Tuning an antibody Fv against a PepSY-like protein

The target is the putative beta-lactamase-inhibitor-like PepSY-like domain-containing protein from Duncaniella dubosii.

Target sequence: MVYRTILSGSGVKSFSQNDSGYKVKITNGASLSFDTEYSWTFIDGNGVRLPEVIVYNQLPPALFNYLQGIEQQADVYAMSRDKTYYKLTMHDTIIIYEISTGKISYPDGKTLDT

Starting Fv, numbered sequentially along each chain: VH: QVQLQESGPGLVAPSQSLSITCTVSGFSLTSFGVNWVRQPPGKGLEWLGMIGTGGSTSYNSALKSRLSISKDNSKSQVFLKMNSLHTDDTARYYCARSGIHALAYWGQGTTLTVSS VL: DIVLTQSPASLSASVGETVTITCRASGNIGKLLAWYQQKQGKSPQLLVYYASNLADGVPSRFSGSGSGTQYSLKINSLQPEDFGSYYCQHRYYLPRTFGGGTKLEIK

Predicted structure:
């Protein structure tokens, strides 16, 4: 699903598989990683901002609404996730979203008050 | 604790180049961008540019042709270079860490005087 | 580039007065505006982020407001330590820009 949106107008450059999952590199420079159940774990624009439609479709609604409320939804360069967290690489900083609580913080655990 | 400290040459002749180093501690340059801001004597703050988490740079539009910002993540250092100095470049130069909202952490600044 | 126009450029006031400083943006900046205080000889200090949120340790006599292109910093009951310069800055676009500053002096 997510790779179809990223592949729009582009193709697969390379594909690899290991015990942890799959990695796809796109001719437009983007990279995707998936777990063994084909759920994405990493989406990387490789220095290019991710399309807002990908950010909207792939993030929890509360996290996307936070970004939209601060008008940063177009500033996401990469995203990763596991069962506990989403991690967003923004231009100015990295932010962490904890799935169980909805808490958004810097990588050191400090809140985004500053 | 988060700290930033600027160091530079103090006095430089016109037409020469400036090189200022911002040394940071208490955070990783892969997690936070760094901004450069200057302030001429008795005047306001002027944003010079920044380097983002991934190494992308952006610059003040009026100064872009003379500015270069780079970093060394492993040394926790950010570098400002400015070419073709004029006496109008005399100022205090600050580095500041980007948060998602604002610049909460600033260095003490270092003074550059451009004089013949 | 977004131009931030601060008003007034300078202001004289007495301890105990209430003052308001404004920042007008040349385009919508979506509350992505911060206010900084700079005392003579010191580095700038963050006062307000996201238009209205006080930074840690900032007294409640400071308040920020605004949206779109119009923003204000209000200081109630001025104290001696509030005199200095005030700057707005946006982070809506690159390049970032500062306002021209407002110097707040004792009357």
């Amino acid at each position: 699903m997510v790779y179809r949106t990223i592949l729009s107008g582009s193709g697969v450059k390379s594909f690899s598989q290991n015990d942890s999952g799959y990695k796809v590199k796109i001719t437009n420079g983007a990279s995707l990683s998936f777990d063994t159940e084909y759920s994405w774990t990493f989406i990387d624009g490789n220095g290019v901002r991710l399309p807002e439609v990908i950010v909207y479709n792939q993030l929890p609604p509360a996290l996307f609404n936070y970004l939209q409320g601060i008008e940063q939804q177009a500033d996401v360069y990469a995203m990763s996730r596991d069962k506990t967290y989403y991690k967003l690489t923004m231009h100015d900083t990295i932010i962490i979203y904890e799935i169980s609580t909805g808490k958004i913080s810097y990588p050191d655990g400090k809140t985004l008050d500053t | 604790q988060v700290q930033l400290q600027e160091s530079g040459p103090g006095l430089v002749a016109p037409s020469q180049s400036l090189s200022i180093t911002c040394t940071v501690s208490g955070f990783s340059l892969t997690s936070f961008g760094v901004n450069w801001v200057r302030q001429p004597p008795g005047k306001g703050l002027e944003w010079l540019g920044m380097i983002g988490t991934g190494g992308s740079t952006s610059y003040n539009s009026a100064l872009k042709s003379r500015l270069s910002i780079s970093k060394d993540n492993s040394k926790s250092q950010v570098f400002l270079k400015m070419n073709s100095l004029h006496t109008d470049d005399t100022a205090r130069y600050y580095c500041a860490r980007s948060g998602i909202h604002a610049l909460a952490y600033w260095g003490q600044g270092t003074t550059l005087t451009v004089s013949s | 580039d977004i131009v931030l126009t601060q008003s007034p450029a300078s202001l004289s006031a007495s301890v105990g007065e209430t003052v308001t400083i404004t920042c007008r943006a040349s385009g919508n900046i979506g509350k992505l505006l911060a206010w900084y205080q700079q005392k003579q000889g010191k580095s700038p200090q963050l006062l307000v982020y996201y238009a209205s949120n006080l930074a840690d340790g900032v007294p409640s006599r400071f308040s920020g407001s605004g949206s779109g292109t119009q923003y204000s910093l209000k200081i109630n009951s001025l104290q001696p330590e509030d005199f200095g310069s005030y700057y707005c800055q946006h982070r809506y676009y690159l390049p970032r820009t500062f306002g021209g500053g407002t110097k707040l002096e004792i009357k």

Every structure and every effect on binding described here is computed by a prediction model, not measured.

The first trial makes three substitutions in the binder's heavy chain: VH S31D, G99T and A104E. VH S31 hydrogen-bonds through its backbone to target T93 and I94 and touches P107, VH G99 grazes target D92 and T114, and VH A104 rests against target T114. Together they are predicted to boost binding and become the running best. VH D31 keeps the old contacts, VH T99 reaches target Y106, and both VH E104 and VL D56 form salt bridges with target K110. Pairing that lysine's charge plausibly helps, though no substitution can be credited alone.

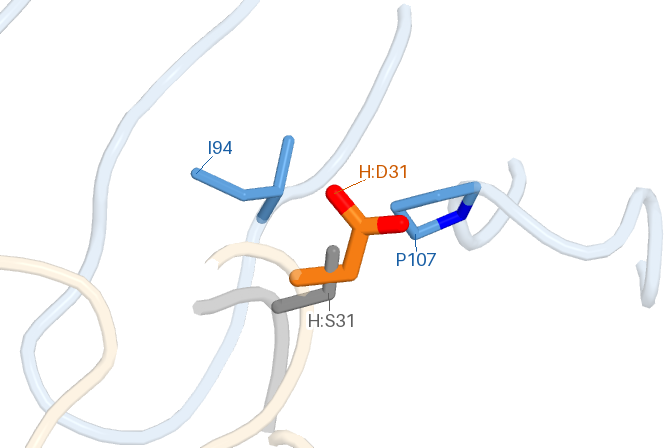
VH S31D near target I94 and P107, with the old side chain gray, the new one orange and target residues blue. Here and below, any dashes link polar atoms that lie close in one sampled model; the text goes by what most predictions agree on, which may be fewer bonds.

Next come VH S58T and T99Y, replacing a serine that hydrogen-bonds to target H91 and the threonine beside target Y106. The pair comes out far behind in the prediction, and the model cannot place the Fv with confidence. Tyrosine may be too bulky here, but either change could be responsible.

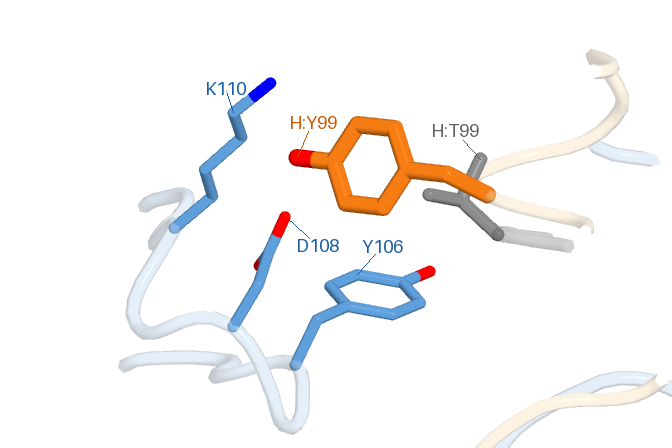
VH T99Y with target Y106, D108 and K110.

The third trial combines VH G33Y, S56V and T99V. VH G33 shares a backbone hydrogen bond with target D92, VH S56 skims target G47, Y77 and H91, and VH T99 touches target Y106. Predicted binding diminishes sharply, with no dependable pose. One suspect is the ring added at VH 33, where the two backbones meet closely.

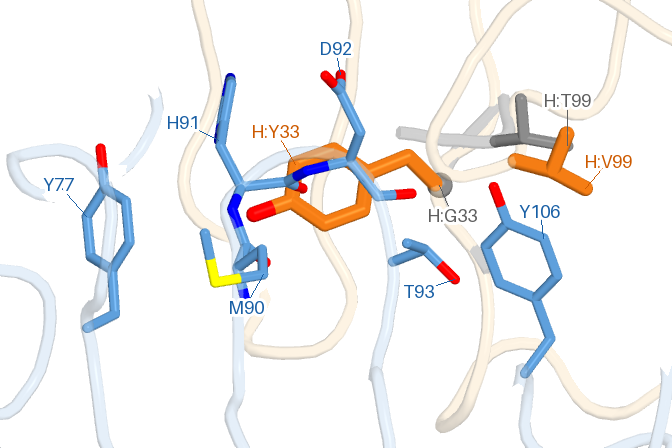
VH G33Y and T99V laid onto the earlier pose, with target H91, D92, T93 and Y106.

VH G54R and VL L32V change a glycine with no lasting target contact and a leucine that lies against target I70. This variant comes out far ahead in the prediction and takes over as the running best. VH R54 forms a salt bridge with target D44 and lies along Y77 and T89, while VL V32 still touches target I70. Arginine's long stem and charged tip suit that patch, making it the likelier contributor, although it is not tested separately.

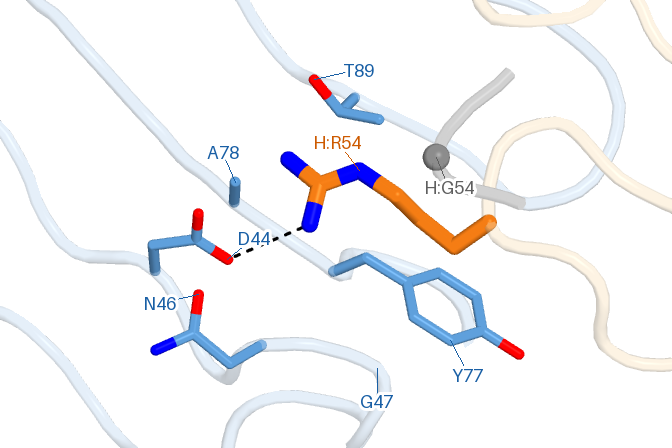
VH G54R with target D44, Y77 and T89.

The following trial tries VH G33P, R54M and S98T. The glycine and serine both contact target D92, and the arginine pairs with target D44. The set is predicted to diminish binding greatly, leaving the pose uncertain. Methionine cannot form a salt bridge, and proline restricts the backbone and lacks an amide hydrogen, so there are several possible causes.

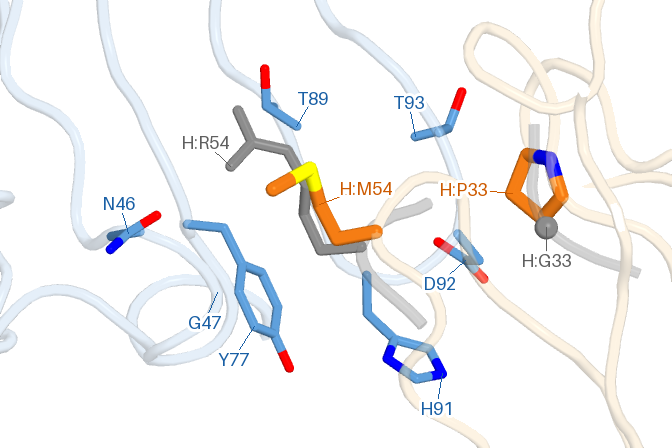
VH R54M and G33P with target Y77, T89, H91 and D92.

VL Y93S shortens a tyrosine that only brushes target E71. It comes out behind in the prediction. The serine makes no steady contact, VL Y92 loses target I70, and VH H101 loses target L112. The ring may support neighboring residues more than it grips the target itself.

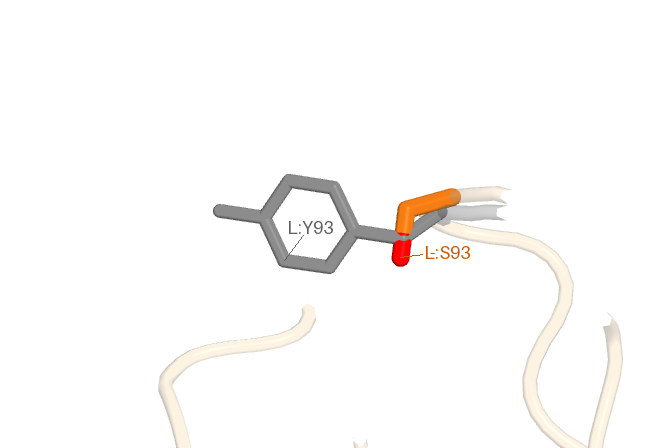
VL Y93S, with the old binder laid onto the new pose and no target residue close enough to draw.

VL Y49K and Y92F alter a framework tyrosine touching target L112 and a loop tyrosine touching target I70 and E71. The prediction puts this pair far behind. VL K49 loses its contact, VL F92 keeps only target E71, and VH R54 slips off target Y77. Less cover for the hydrophobic target residues L112 and I70 may be part of the cost.

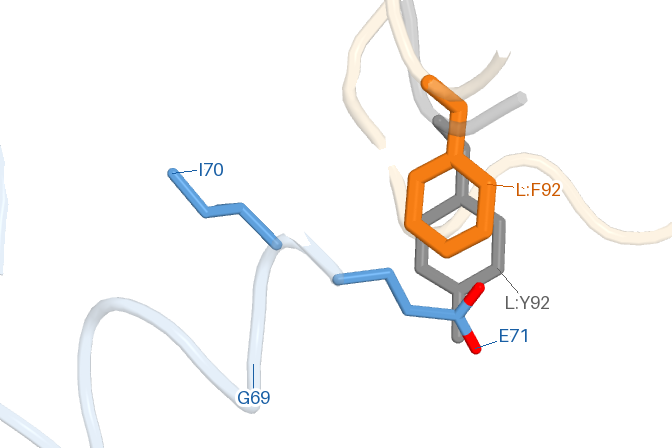
VL Y92F with target G69, I70 and E71.

VL L94S replaces a leucine that has no steady target contact in the running best. The substitution is predicted to boost binding and is carried forward. The serine makes no lasting contact either, but VL Y50 gains target T114 and the bridge from VL D56 to target K110, which had lapsed, returns. Any benefit seems indirect, and the local contacts do not explain it.

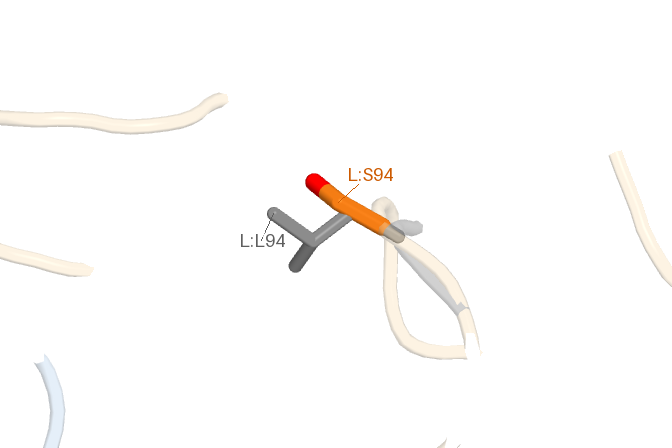
VL L94S, with no target residue close enough to draw.

The next trial pairs VH F32Y with VL V32Y. The phenylalanine nestles against target T93, Y106 and P107, and the valine against target I70. The variant comes out behind in the prediction. VH Y32 hydrogen-bonds to the backbone of target D108 and VL Y32 to that of target I70, but VH Y32 loses target Y106. New hydrogen bonds may not repay lost packing, especially since polar groups give up bonds to water to make them.

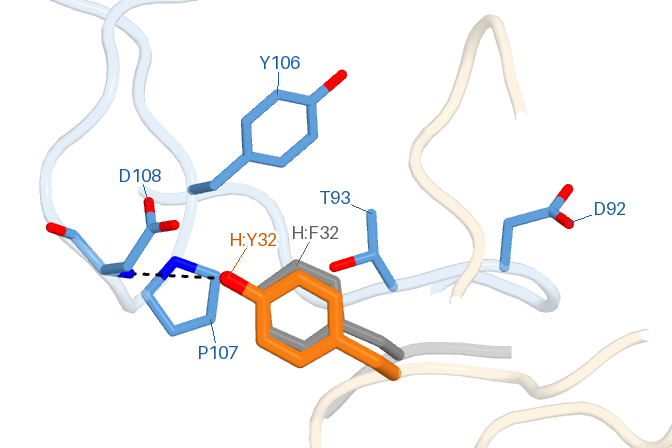
VH F32Y with target T93, Y106, P107 and D108.

VH T99I swaps the threonine against target Y106 for a larger, nonpolar residue. Binding is predicted to diminish. Isoleucine still touches that tyrosine, but VH F32 loses it, VH S98 loses target D92, and VH I100 loses target T93. The added bulk seems to unsettle its neighbors.

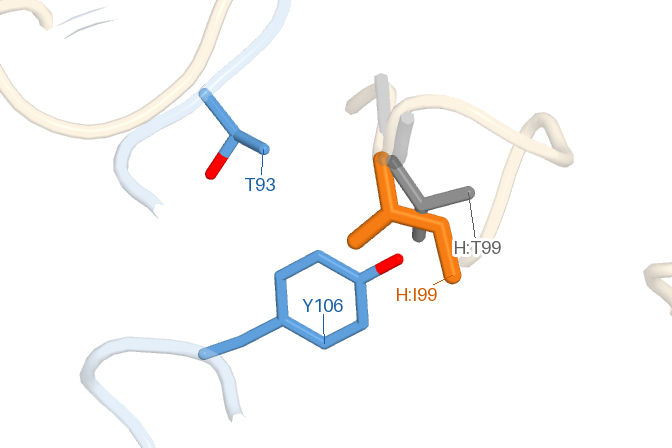
VH T99I with target T93 and Y106.

VL Y50H changes a ring that spans target I70 and T114. In the prediction it falls behind the running best. Histidine keeps target I70 and hydrogen-bonds to the backbone of G69, but gives up T114, while VL N53 loses its bond to target D113. Tyrosine's longer reach probably holds the target's C-terminal tail better.

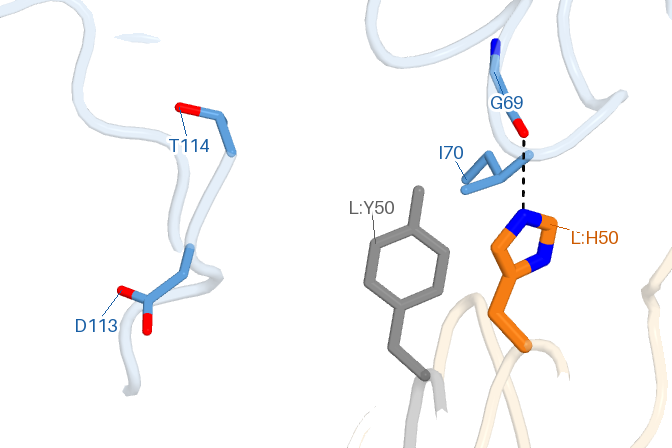
VL Y50H with target G69, I70, D113 and T114.

VH T99H puts a polar ring in place of the threonine touching target Y106. This is predicted to diminish binding. The histidine retains that contact, yet VH F32 again loses target Y106, and VH S56 loses a hydrogen bond to target Y77. Since both isoleucine and histidine fare worse than threonine, space may matter more here than polarity.

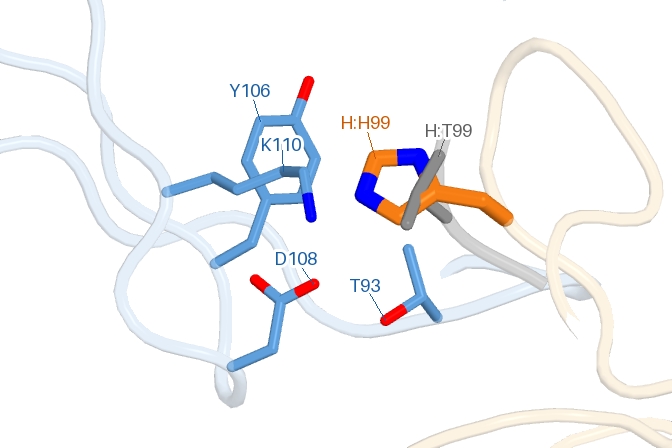
VH T99H with target T93, Y106, D108 and K110.

VH R54H, I100Y and H101F arrive together. The arginine bridges to target D44 and the histidine hydrogen-bonds to target Y66. The isoleucine sits among target Q72, M90, T93, Y106 and L112, its backbone bonding to Q72 and Y106. The trio comes out far behind in the prediction. VH H54 keeps only target Y77, VH Y100 keeps only target Y106, and VH F101 touches target L112 instead of Y66. VH D31 also loses its backbone bonds, suggesting that these rings disturb the whole fit.

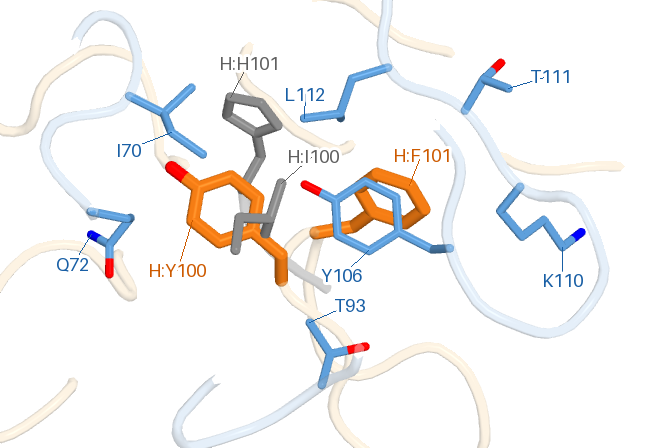
VH I100Y and H101F with target I70, Q72, T93, Y106 and L112.

Then come VH T53L, S98A and H101N. The threonine hydrogen-bonds to the backbones of target M90 and H91, the serine touches target D92, and the histidine bonds to target Y66. Predicted binding diminishes steeply, and no reliable pose emerges. Leucine lacks the hydroxyl that likely holds target M90, though the other changes could matter as much.

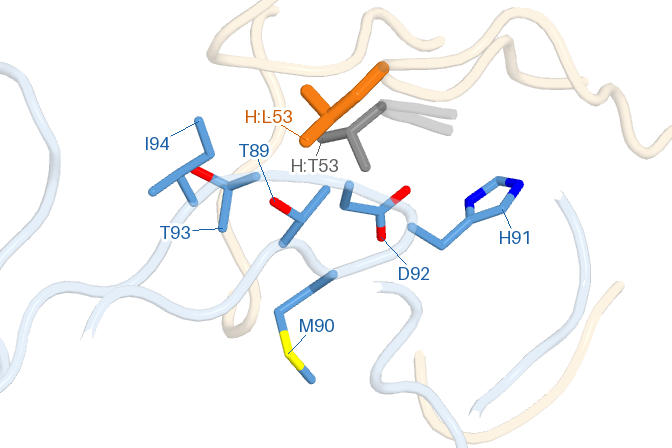
VH T53L with target M90, H91, D92 and T93.

VH D31V and G33I change residues whose backbones bond to the target stretch from D92 to I94. The pair lands far behind in the prediction, without a trustworthy pose. Every variant replacing VH G33 fares this way, suggesting little room for a side chain, although each carries other substitutions too.

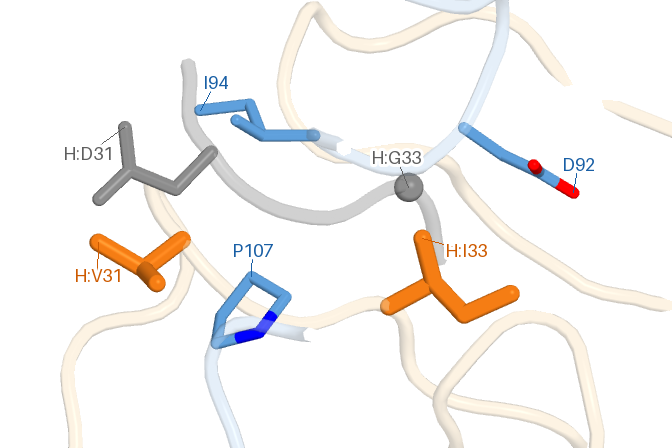
VH D31V and G33I with target D92, I94 and P107.

VH I100P replaces the isoleucine tucked into the target pocket, where its backbone bonds to Q72 and Y106. Proline is predicted to diminish binding. It touches target T93, I95 and Y106 but loses those bonds and the contacts with Q72, M90 and L112. Its short ring and missing amide hydrogen probably both count against it.

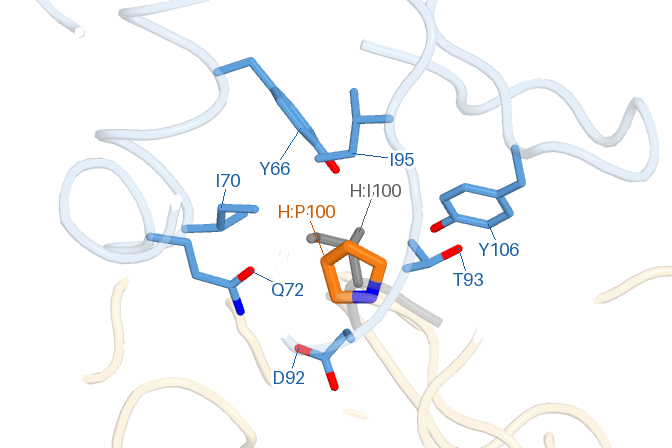
VH I100P with target Q72, T93, I95 and Y106.

The next set is VL N53V, D56N and R91S. The asparagine hydrogen-bonds to the backbone of target D113, while the aspartate and arginine form salt bridges with target K110 and D92, respectively. It comes out far behind in the prediction. VL V53 merely rests against target D113, and the other two make no steady contact. Losing the charge pairs is a likely cause.

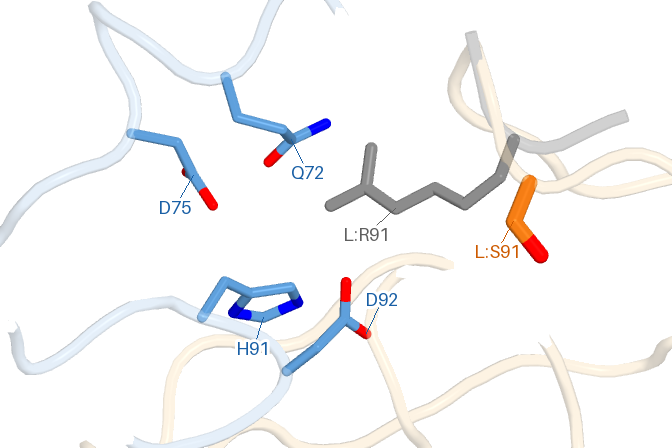
VL R91S with target Q72, H91 and D92.

VH F32L and M50Q replace the ring against target T93, Y106 and P107 and a methionine against target H91 and D92. They are predicted to diminish binding severely, and the model finds no convincing pose. Losing a broad aromatic face or putting a polar amide in methionine's place could each loosen the fit.

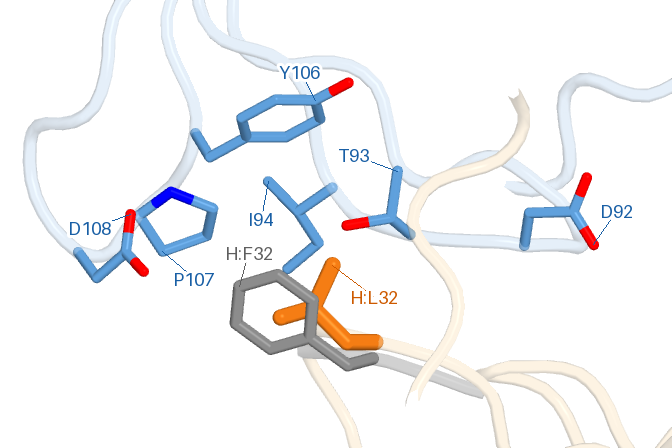
VH F32L laid onto the earlier pose, with target T93, Y106 and P107.

The best design overall comes from the eighth trial and is far ahead of the start in the prediction. It carries VH S31D, G54R, G99T and A104E, plus VL L32V and L94S.

Final Fv: VH: QVQLQESGPGLVAPSQSLSITCTVSGFSLTDFGVNWVRQPPGKGLEWLGMIGTRGSTSYNSALKSRLSISKDNSKSQVFLKMNSLHTDDTARYYCARSTIHALEYWGQGTTLTVSS VL: DIVLTQSPASLSASVGETVTITCRASGNIGKVLAWYQQKQGKSPQLLVYYASNLADGVPSRFSGSGSGTQYSLKINSLQPEDFGSYYCQHRYYSPRTFGGGTKLEIK

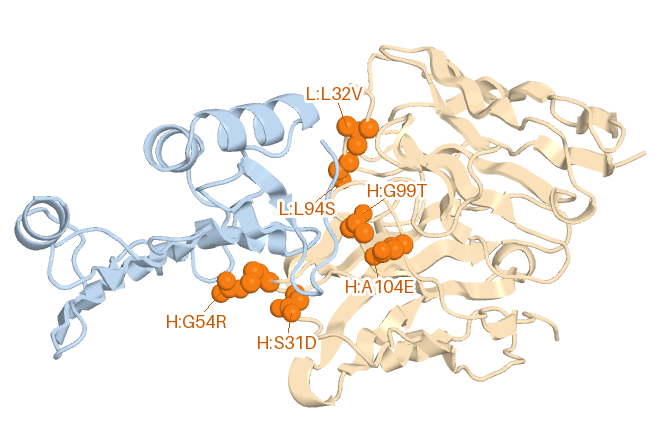
The final complex, with the target pale blue, the binder pale orange and side chains that differ from the start as orange spheres.

The predictions favor a binder that fits closely along target M90 to I94, with backbone bonds from VH 31 and 33, glycine at VH 33 and a small hydroxyl side chain at VH 53. They also favor matched charges: VL R91 and R96 for target D92, VH R54 for target D44, VH R97 for target D108, and VH E104 and VL D56 for target K110. Several of these preferences rest on combined substitutions and remain tentative.

Around target Y106, the model prefers phenylalanine at VH 32, compact threonine at VH 99 and isoleucine at VH 100, with VH H101 bonding to target Y66. Target I70 and the tail are best served by the tyrosines at VL 49, 50 and 92, with VL Y93 kept nearby and a small polar residue at VL 94. The changes to avoid, by these predictions, are adding bulk at VH 33 or 99, putting proline at VH 100, removing paired charges and trading close packing for an extra hydrogen bond.